# Changing a minibinder against a Chthonomonas acyl-CoA thioester hydrolase

The target is a YbgC/YbaW family acyl-CoA thioester hydrolase from Chthonomonas.

Target sequence: MKGRMPLERGSQTEIRVRYAECDPMGVVHHSNYPIWFEAARSTFCRERGIDYAQMERDGYAMPVLELHCRFIKPAYYEDLVVVRTWPIECRRSLLRMGYEVWRGEELLTEAETLQMLIERASGKPRRFSEALYERFMSPKIV

Starting binder: GLVLRMPVGEDWYAEAEFYVEGGHPYMRIVLKSRSDFEASEDLEEDDYSSIDERKVRSALYFALYLLRALRR

Co-folded model of the target and the binder:
């Protein structure tokens, strides 16, 4: 089974699907996927020493400006899913991240987010520093 | 498909869309300027002069809540 995630540039997050995430038929509501993607980004950042909370204390933020999801197969209550996430492109002030949701060898969902690095006080875009760019785009350090 | 638009301050809105293409459901949520009503997946840095992050976050959460309420 082949996904599009580059092995060394991505991260994986396991999620056991909870009852509260599902409709009465046990199918995961689409609105839960962005929450899963946020968890995946948190894992990705933790693995690379990117501290979003410190970034915010320093006066920056990375709001999500765009989210696209393609739902291929449903996820169900009690499924064990793995969310893969990786950087697709980081340039100027923009970061595009990819996501895949897998159940075993079945691809369930593909998605992308677009985020922009901004100064919180002004709301204006700020370019990624070389150091921050490298933390996002370089292979994971064990 | 269903399209929902929610204002984000004076100059922006969040657009949430759920549609089917090639037999698969899609969900798309995009922050757009009020002066640009064309759907676009190609956002550039020049499209954003300033962003109120709290309003953007609120609009995105509201869009997600509405999509959940439609029970897909």
């Amino acid at each position: 089974m082949k996904g599009r995630m580059p092995l060394e540039r991505g991260s994986q997050t396991e999620i056991r699907v909870r009852y509260a995430e599902c409709d009465p038929m046990g199918v995961v509501h689409h609105s839960n996927y962005p929450i899963w993607f946020e968890a995946a980004r948190s894992t990705f950042c933790r693995e690379r020493g990117i501290d979003y909370a410190q970034m915010e204390r320093d006066g920056y933020a990375m709001p999500v400006l765009e989210l696209h999801c393609r739902f291929i197969k449903p996820a169900y209550y009690e499924d064990l899913v793995v969310v893969r996430t990786w950087p697709i492109e980081c340039r100027r002030s923009l970061l595009r991240m990819g996501y895949e949701v897998w159940r075993g060898e079945e691809l369930l969902t593909e998605a992308e987010t677009l985020q922009m690095l901004i100064e919180r006080a002004s709301g204006k875009p700020r370019r990624f520093s070389e150091a921050l760019y490298e933390r996002f785009m370089s292979p994971k350090i064990v | 498909g269903l399209v929902l638009r929610m204002p984000v301050g004076e100059d922006w809105y969040a657009e949430a869309e759920f549609y089917v293409e090639g037999g698969h459901p899609y969900m798309r949520i995009v922050l757009k300027s009020r002066s640009d009503f064309e759907a676009s997946e190609d956002l550039e840095e020049d499209d954003y002069s300033s962003i109120d992050e709290r309003k953007v976050r609120s609009a995105l959460y509201f869009a997600l809540y509405l999509l959940r309420a439609l029970r897909r």

Every structure and binding effect described here is computed, not measured.

## Y26V

With Y26V, predicted affinity seems about the same as that of the starting design. The binder's Y26, on its third strand, lies against target R70 and hydrogen-bonds to it. Valine gives up that bond but still meets R70 and also touches target H68, so the tyrosine hydroxyl appears dispensable. The starting design stays in place.

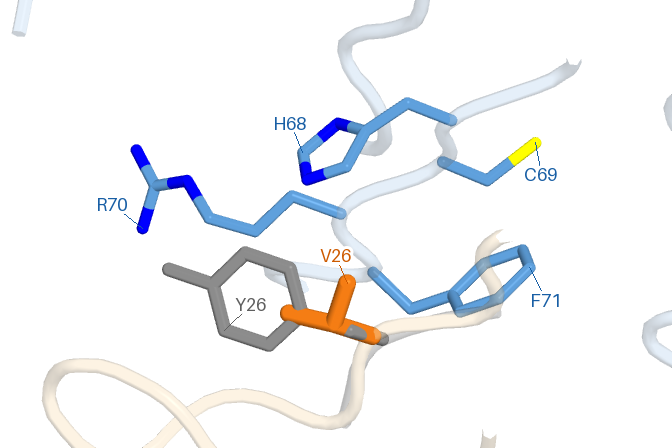
Y26V beside target H68, C69, R70 and F71, with the old side chain gray, the new one orange and target residues blue. Each close-up shows one of several predicted models, with close polar atoms joined by dashes; only those that persist from model to model count as bonds in the text.

## M27F, I29M, E44L and Y48W

Together, M27F, I29M, E44L and Y48W are predicted to destabilize binding. In the starting binder, M27 and I29 pair their backbones with target C69 and L67. In the binder's loop, E44 forms a salt bridge with target R91, and Y48 rests on target L65 and M116. The mutant cannot be placed reliably on the target, so we cannot tell whether added bulk, the lost charge or something else is responsible. It is set aside.

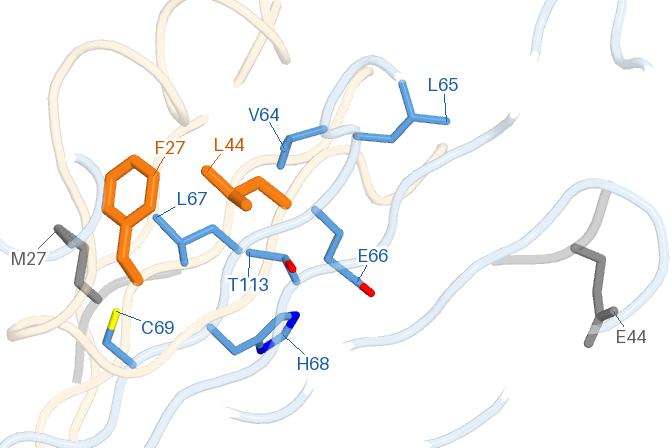
M27F and E44L laid onto the earlier design's pose, with target V64 through C69 and T113.

## I51M, E53L, L64I and R71A

For I51M, E53L, L64I and R71A, the computed call is that binding is flat. The binder's loop residue I51 sits on target L65 and I118, with a backbone hydrogen bond to G123; methionine only grazes G123. On the binder's helix, E53L trades a salt bridge with target R120 for contact with I118 and G123. I64 adds target S31 to the existing P34 contact, while position 71 is marginal before and after. Gains and losses may cancel, and nothing is kept.

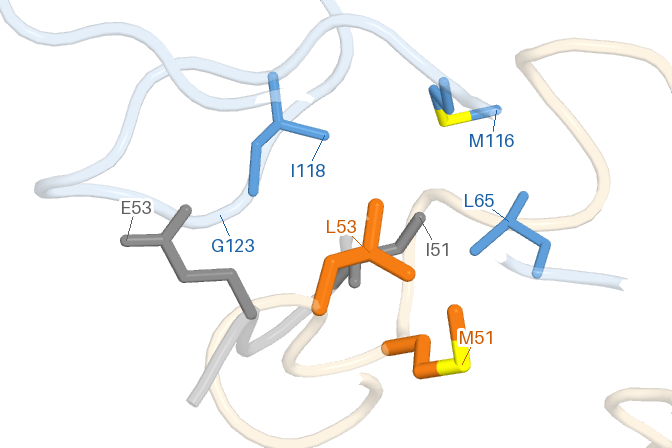
E53L and I51M near target L65, M116, I118 and G123, with the old binder laid onto the new pose.

## V30H and E41I

If V30H and E41I are made, predicted binding is poorer. The binder's V30 lies against target E66, and E41 only brushes target R96. Replacing valine with histidine removes a good strand former, which might disturb the pairing of the two proteins, but there is no trustworthy pose to check this against. Neither change goes forward.

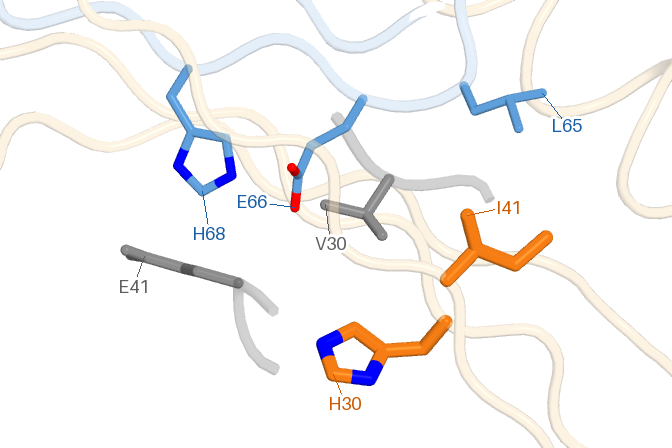
E41I and V30H laid onto the earlier design's pose, with target L65, E66 and H68.

## R28Y and L64I

By the model's reckoning, the R28Y and L64I mutant binds about as well as the starting design. Tyrosine keeps the arginine's contact with target H68 and adds a hydrogen bond to target E66. Isoleucine again reaches target S31 as well as P34. These extra contacts bring no evident benefit, and the starting design remains the best design so far.

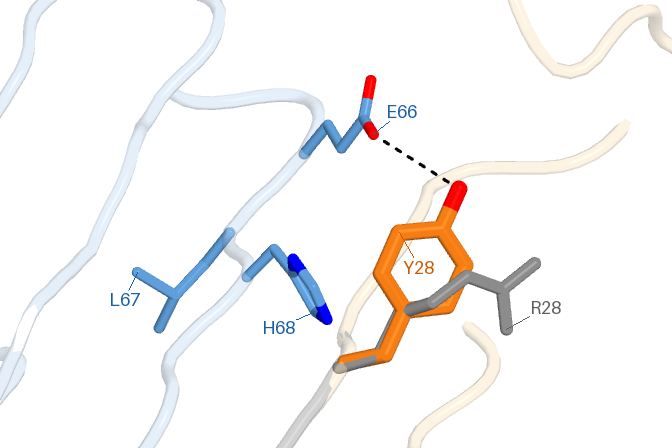
R28Y beside target E66, L67 and H68.

## P25E, Y26V, R28T and L64F

The mutant with P25E, Y26V, R28T and L64F appears to have higher predicted affinity than the starting design. The binder shifts on the target, and the most striking difference is at helix position 64. Where leucine meets only target P34, phenylalanine lies among H30, S31, P34, L67, C69 and F71, taking over surface from the binder's M27. A broad aromatic ring plausibly suits this largely nonpolar pocket.

Along the binder's strand, E25 retains the backbone bond to target F71, while V26 and T28, both good strand formers, stay against target R70 and H68. The binder's Y48 also gains contact with target I118 and a backbone bond to G123. F64 is an attractive explanation, but it is not tested alone. All four changes are carried forward.

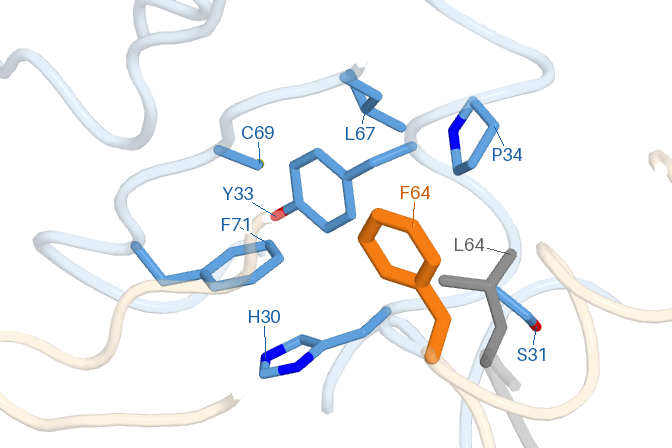
L64F among target H30, S31, Y33, P34, L67, C69 and F71, with the old binder laid onto the new pose.

## E44R, S49A, L60K and R68A

The computed verdict on E44R, S49A, L60K and R68A is that they weaken binding relative to the best design so far. The binder's E44 had been touching target R92 and hydrogen-bonding to S93, and its R68 had a salt bridge with target D23. S49 and L60 were only lightly engaged. None of the replacements holds a steady contact, and the pose moves. Putting arginine near target R92 and removing the partner of D23 are both plausible costs. The changes are dropped.

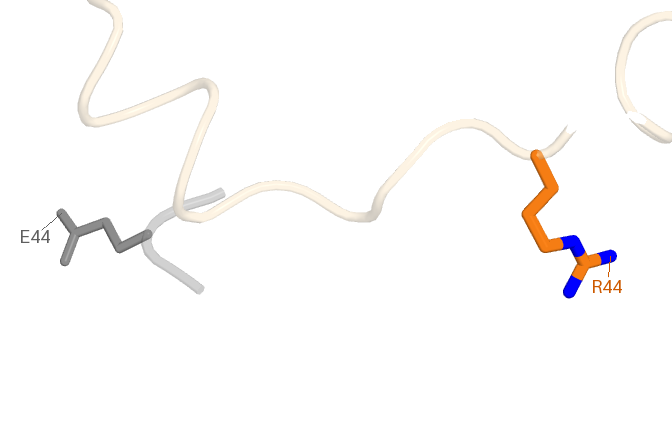
E44R with the old binder laid onto the new pose and no target residue close enough to draw.

## M27F and L43K

For M27F and L43K, predicted binding comes out level. Phenylalanine keeps the backbone hydrogen bond that methionine makes with target C69, an interaction that needs no particular side chain. In the binder's loop, L43K exchanges glancing contacts around target L65 and L114 for a salt bridge with target E66. Meanwhile the binder's F64 loses touch with target L67. With no net advantage, the best design so far is unchanged.

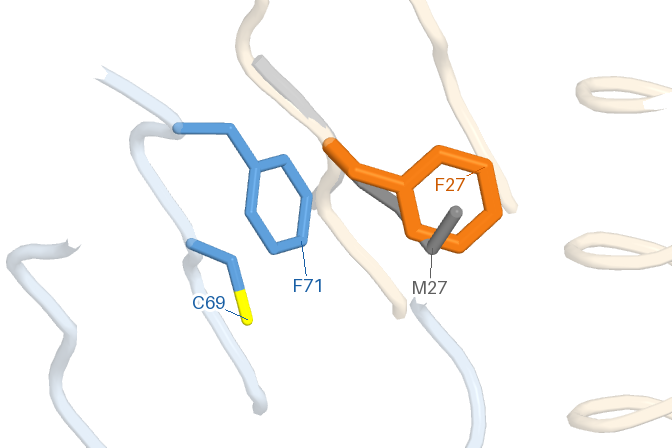
M27F beside target C69 and F71.

## T28I and D47N

Make T28I and D47N, and binding is expected to be poorer. Isoleucine meets target H68 just as threonine does, while asparagine loses the aspartate's faint contacts with target S122 and G123. The binder also shifts: its E44 comes off target R92, and its Y48 loses target I118 and the bond to G123. That loosening of the loop may matter, though the local contacts do not reveal which change causes it. Neither is retained.

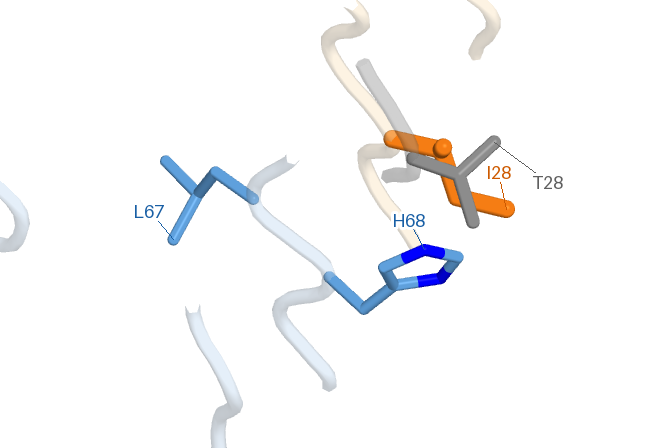
T28I beside target L67 and H68.

## V26I

The model rates the V26I mutant about equal in binding to the best design so far. Isoleucine lies against target R70 as valine does. Since swapping tyrosine for valine also made little difference, this strand position seems tolerant of side-chain size. Valine stays.

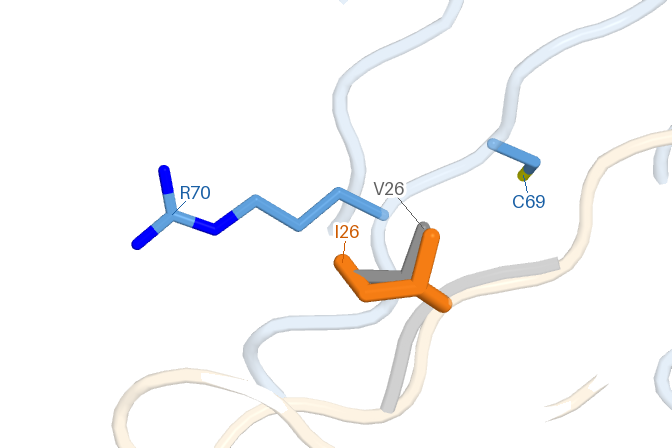
V26I beside target C69 and R70.

## E25G, Y48V, F64R and L67M

With E25G, Y48V, F64R and L67M, predicted affinity is far lower. These binder positions all have substantial roles: E25 pairs with target F71, Y48 covers target L65, M116, I118 and P125, F64 fills the pocket by target P34, and L67 touches target H30 and F71. No dependable pose emerges. A charge in the nonpolar pocket, a smaller loop anchor and a flexible glycine in the strand could each do harm, but their effects cannot be separated. The mutant is discarded.

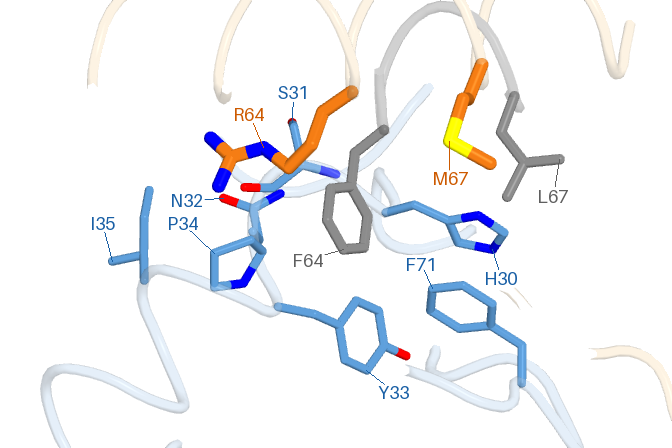
F64R and L67M laid onto the earlier design's pose, with target H30 through I35 and F71.

## I29A and Y61I

I29A and Y61I together are predicted to stabilize binding by a large margin. Alanine preserves the binder's backbone bond to target L67 but gives up isoleucine's side-chain contact with it. On the binder's helix, Y61 touches target S31, whereas isoleucine also reaches the nonpolar I35. The binder's E25 and M27 now engage target H30, and its V26 meets target H68.

Perhaps the smaller side chains let the strand and helix settle more comfortably, although neither change can be credited alone. This becomes the best design so far.

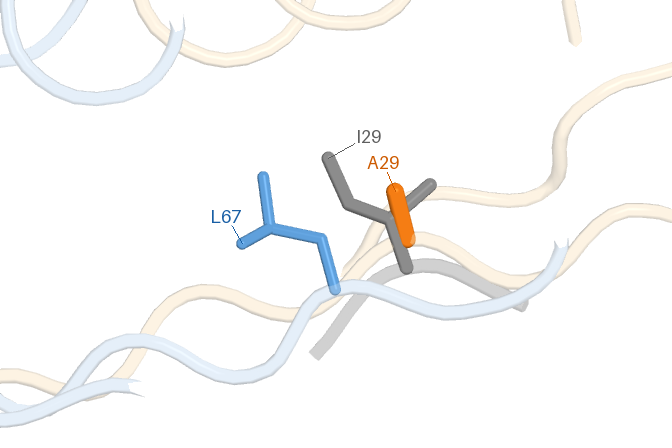
I29A beside target L67.

## A29W, E44D, L60F and F64I

The prediction for A29W, E44D, L60F and F64I is that binding goes down. Tryptophan keeps the backbone bond to target L67 and adds contact with L65, while F60 leaves target V64 for P34 and L67. However, I64 touches only target S31 and P34, leaving much of the phenylalanine's pocket uncontacted. The shorter D44 keeps a salt bridge with target R92 but loses glutamate's hydrogen bonds to S93 and its contact with L94.

The pose shifts too, and the binder's Y48 loses its bond to target G123. Bulk added elsewhere apparently does not compensate for these losses, and the changes are not kept.

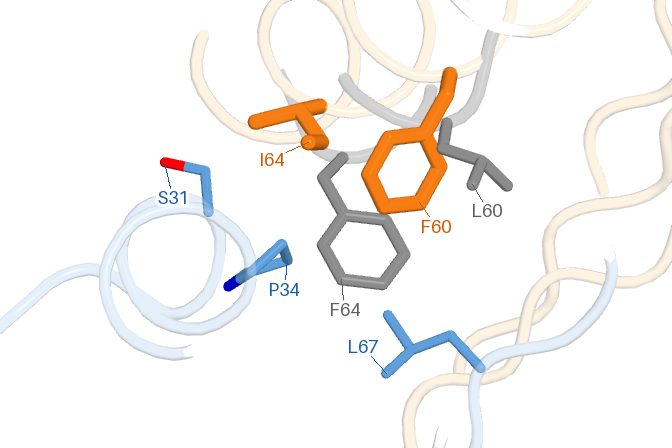
F64I and L60F near target S31, P34 and L67, with the old binder laid onto the new pose.

## I51L

If I51L is made, binding is expected to improve on the best design so far. By this stage the binder's I51 has no consistent contact with the target, and leucine lightly touches target P63, L65 and I118. Its different branching may suit this nonpolar patch, but such faint contacts do not fully explain the result, particularly as the binder's F64 loses target F71. The change is carried forward.

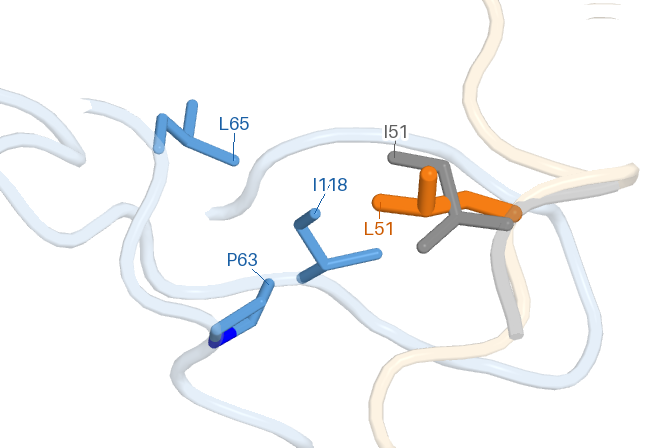
I51L near target P63, L65 and I118.

## E21D and V30I

As modelled, the E21D and V30I mutant is about as good a binder as the best design so far. Aspartate just reaches target R70, where glutamate had no lasting contact. Isoleucine keeps valine's contact with target E66 and extends to H68, while the binder's V26 lets go of H68. This looks like a simple redistribution of contacts, and neither change is adopted.

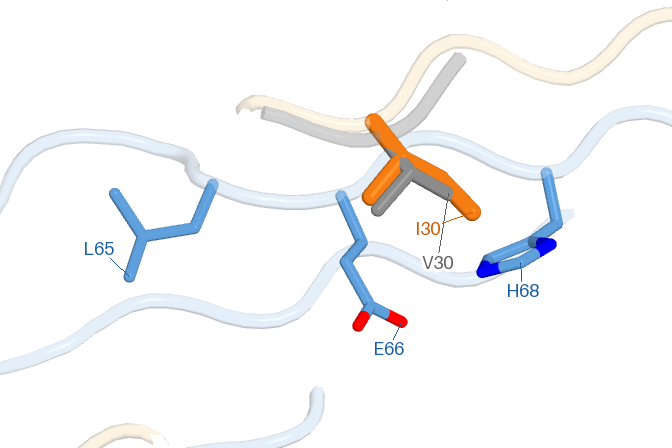
V30I beside target L65, E66 and H68.

## G1M and E45G

G1M and E45G seem to leave predicted affinity where it is. Both are binder loop positions without steady target contact before or after the change, which probably explains the indifference. The best design so far stands.

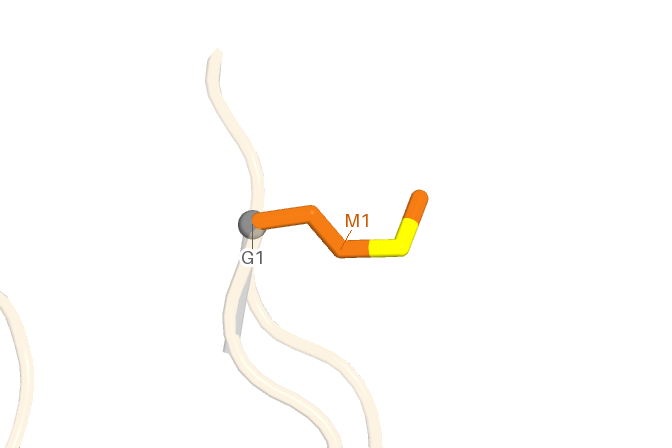
G1M, with no target residue close enough to draw.

## The resulting design

The overall best is the I51L mutant, which also carries P25E, Y26V, R28T, I29A, Y61I and L64F. It is predicted to bind far better than the starting design, and its interface is modelled with confidence.

Final binder: GLVLRMPVGEDWYAEAEFYVEGGHEVMTAVLKSRSDFEASEDLEEDDYSSLDERKVRSALIFAFYLLRALRR

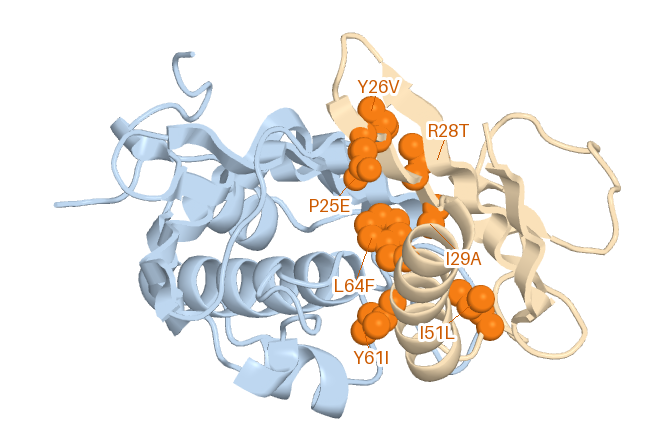
The whole final complex, with the target pale blue, the binder pale orange and side chains that differ from the start as orange spheres.

## What this target wants from a binder

The predictions favor a strand that pairs with the target's own, with binder positions 25, 27, 29 and 31 making backbone hydrogen bonds to target F71, C69, L67 and L65. Modest side chains serve well here, including V26, T28 and A29, and additional contacts with target E66 or H68 bring no clear reward.

On the binder's helix, the favored arrangement is an aromatic F64 in the pocket around target P34, with nonpolar I61 against target I35. Around these, binder E53, R57 and R68 form salt bridges with target R120, E38 and D23. In the binder's loop, the predictions favor glutamate at 44 to reach target R92 and S93, tyrosine at 48 over target M116, I118 and P125, and leucine at 51.

The changes to avoid are a charged or smaller side chain in place of F64, replacement of E44 or Y48, and anything that pulls Y48 away from target G123. These cautions are inferred from mutants with several changes at once; I51L is the only predicted gain traced to a single change.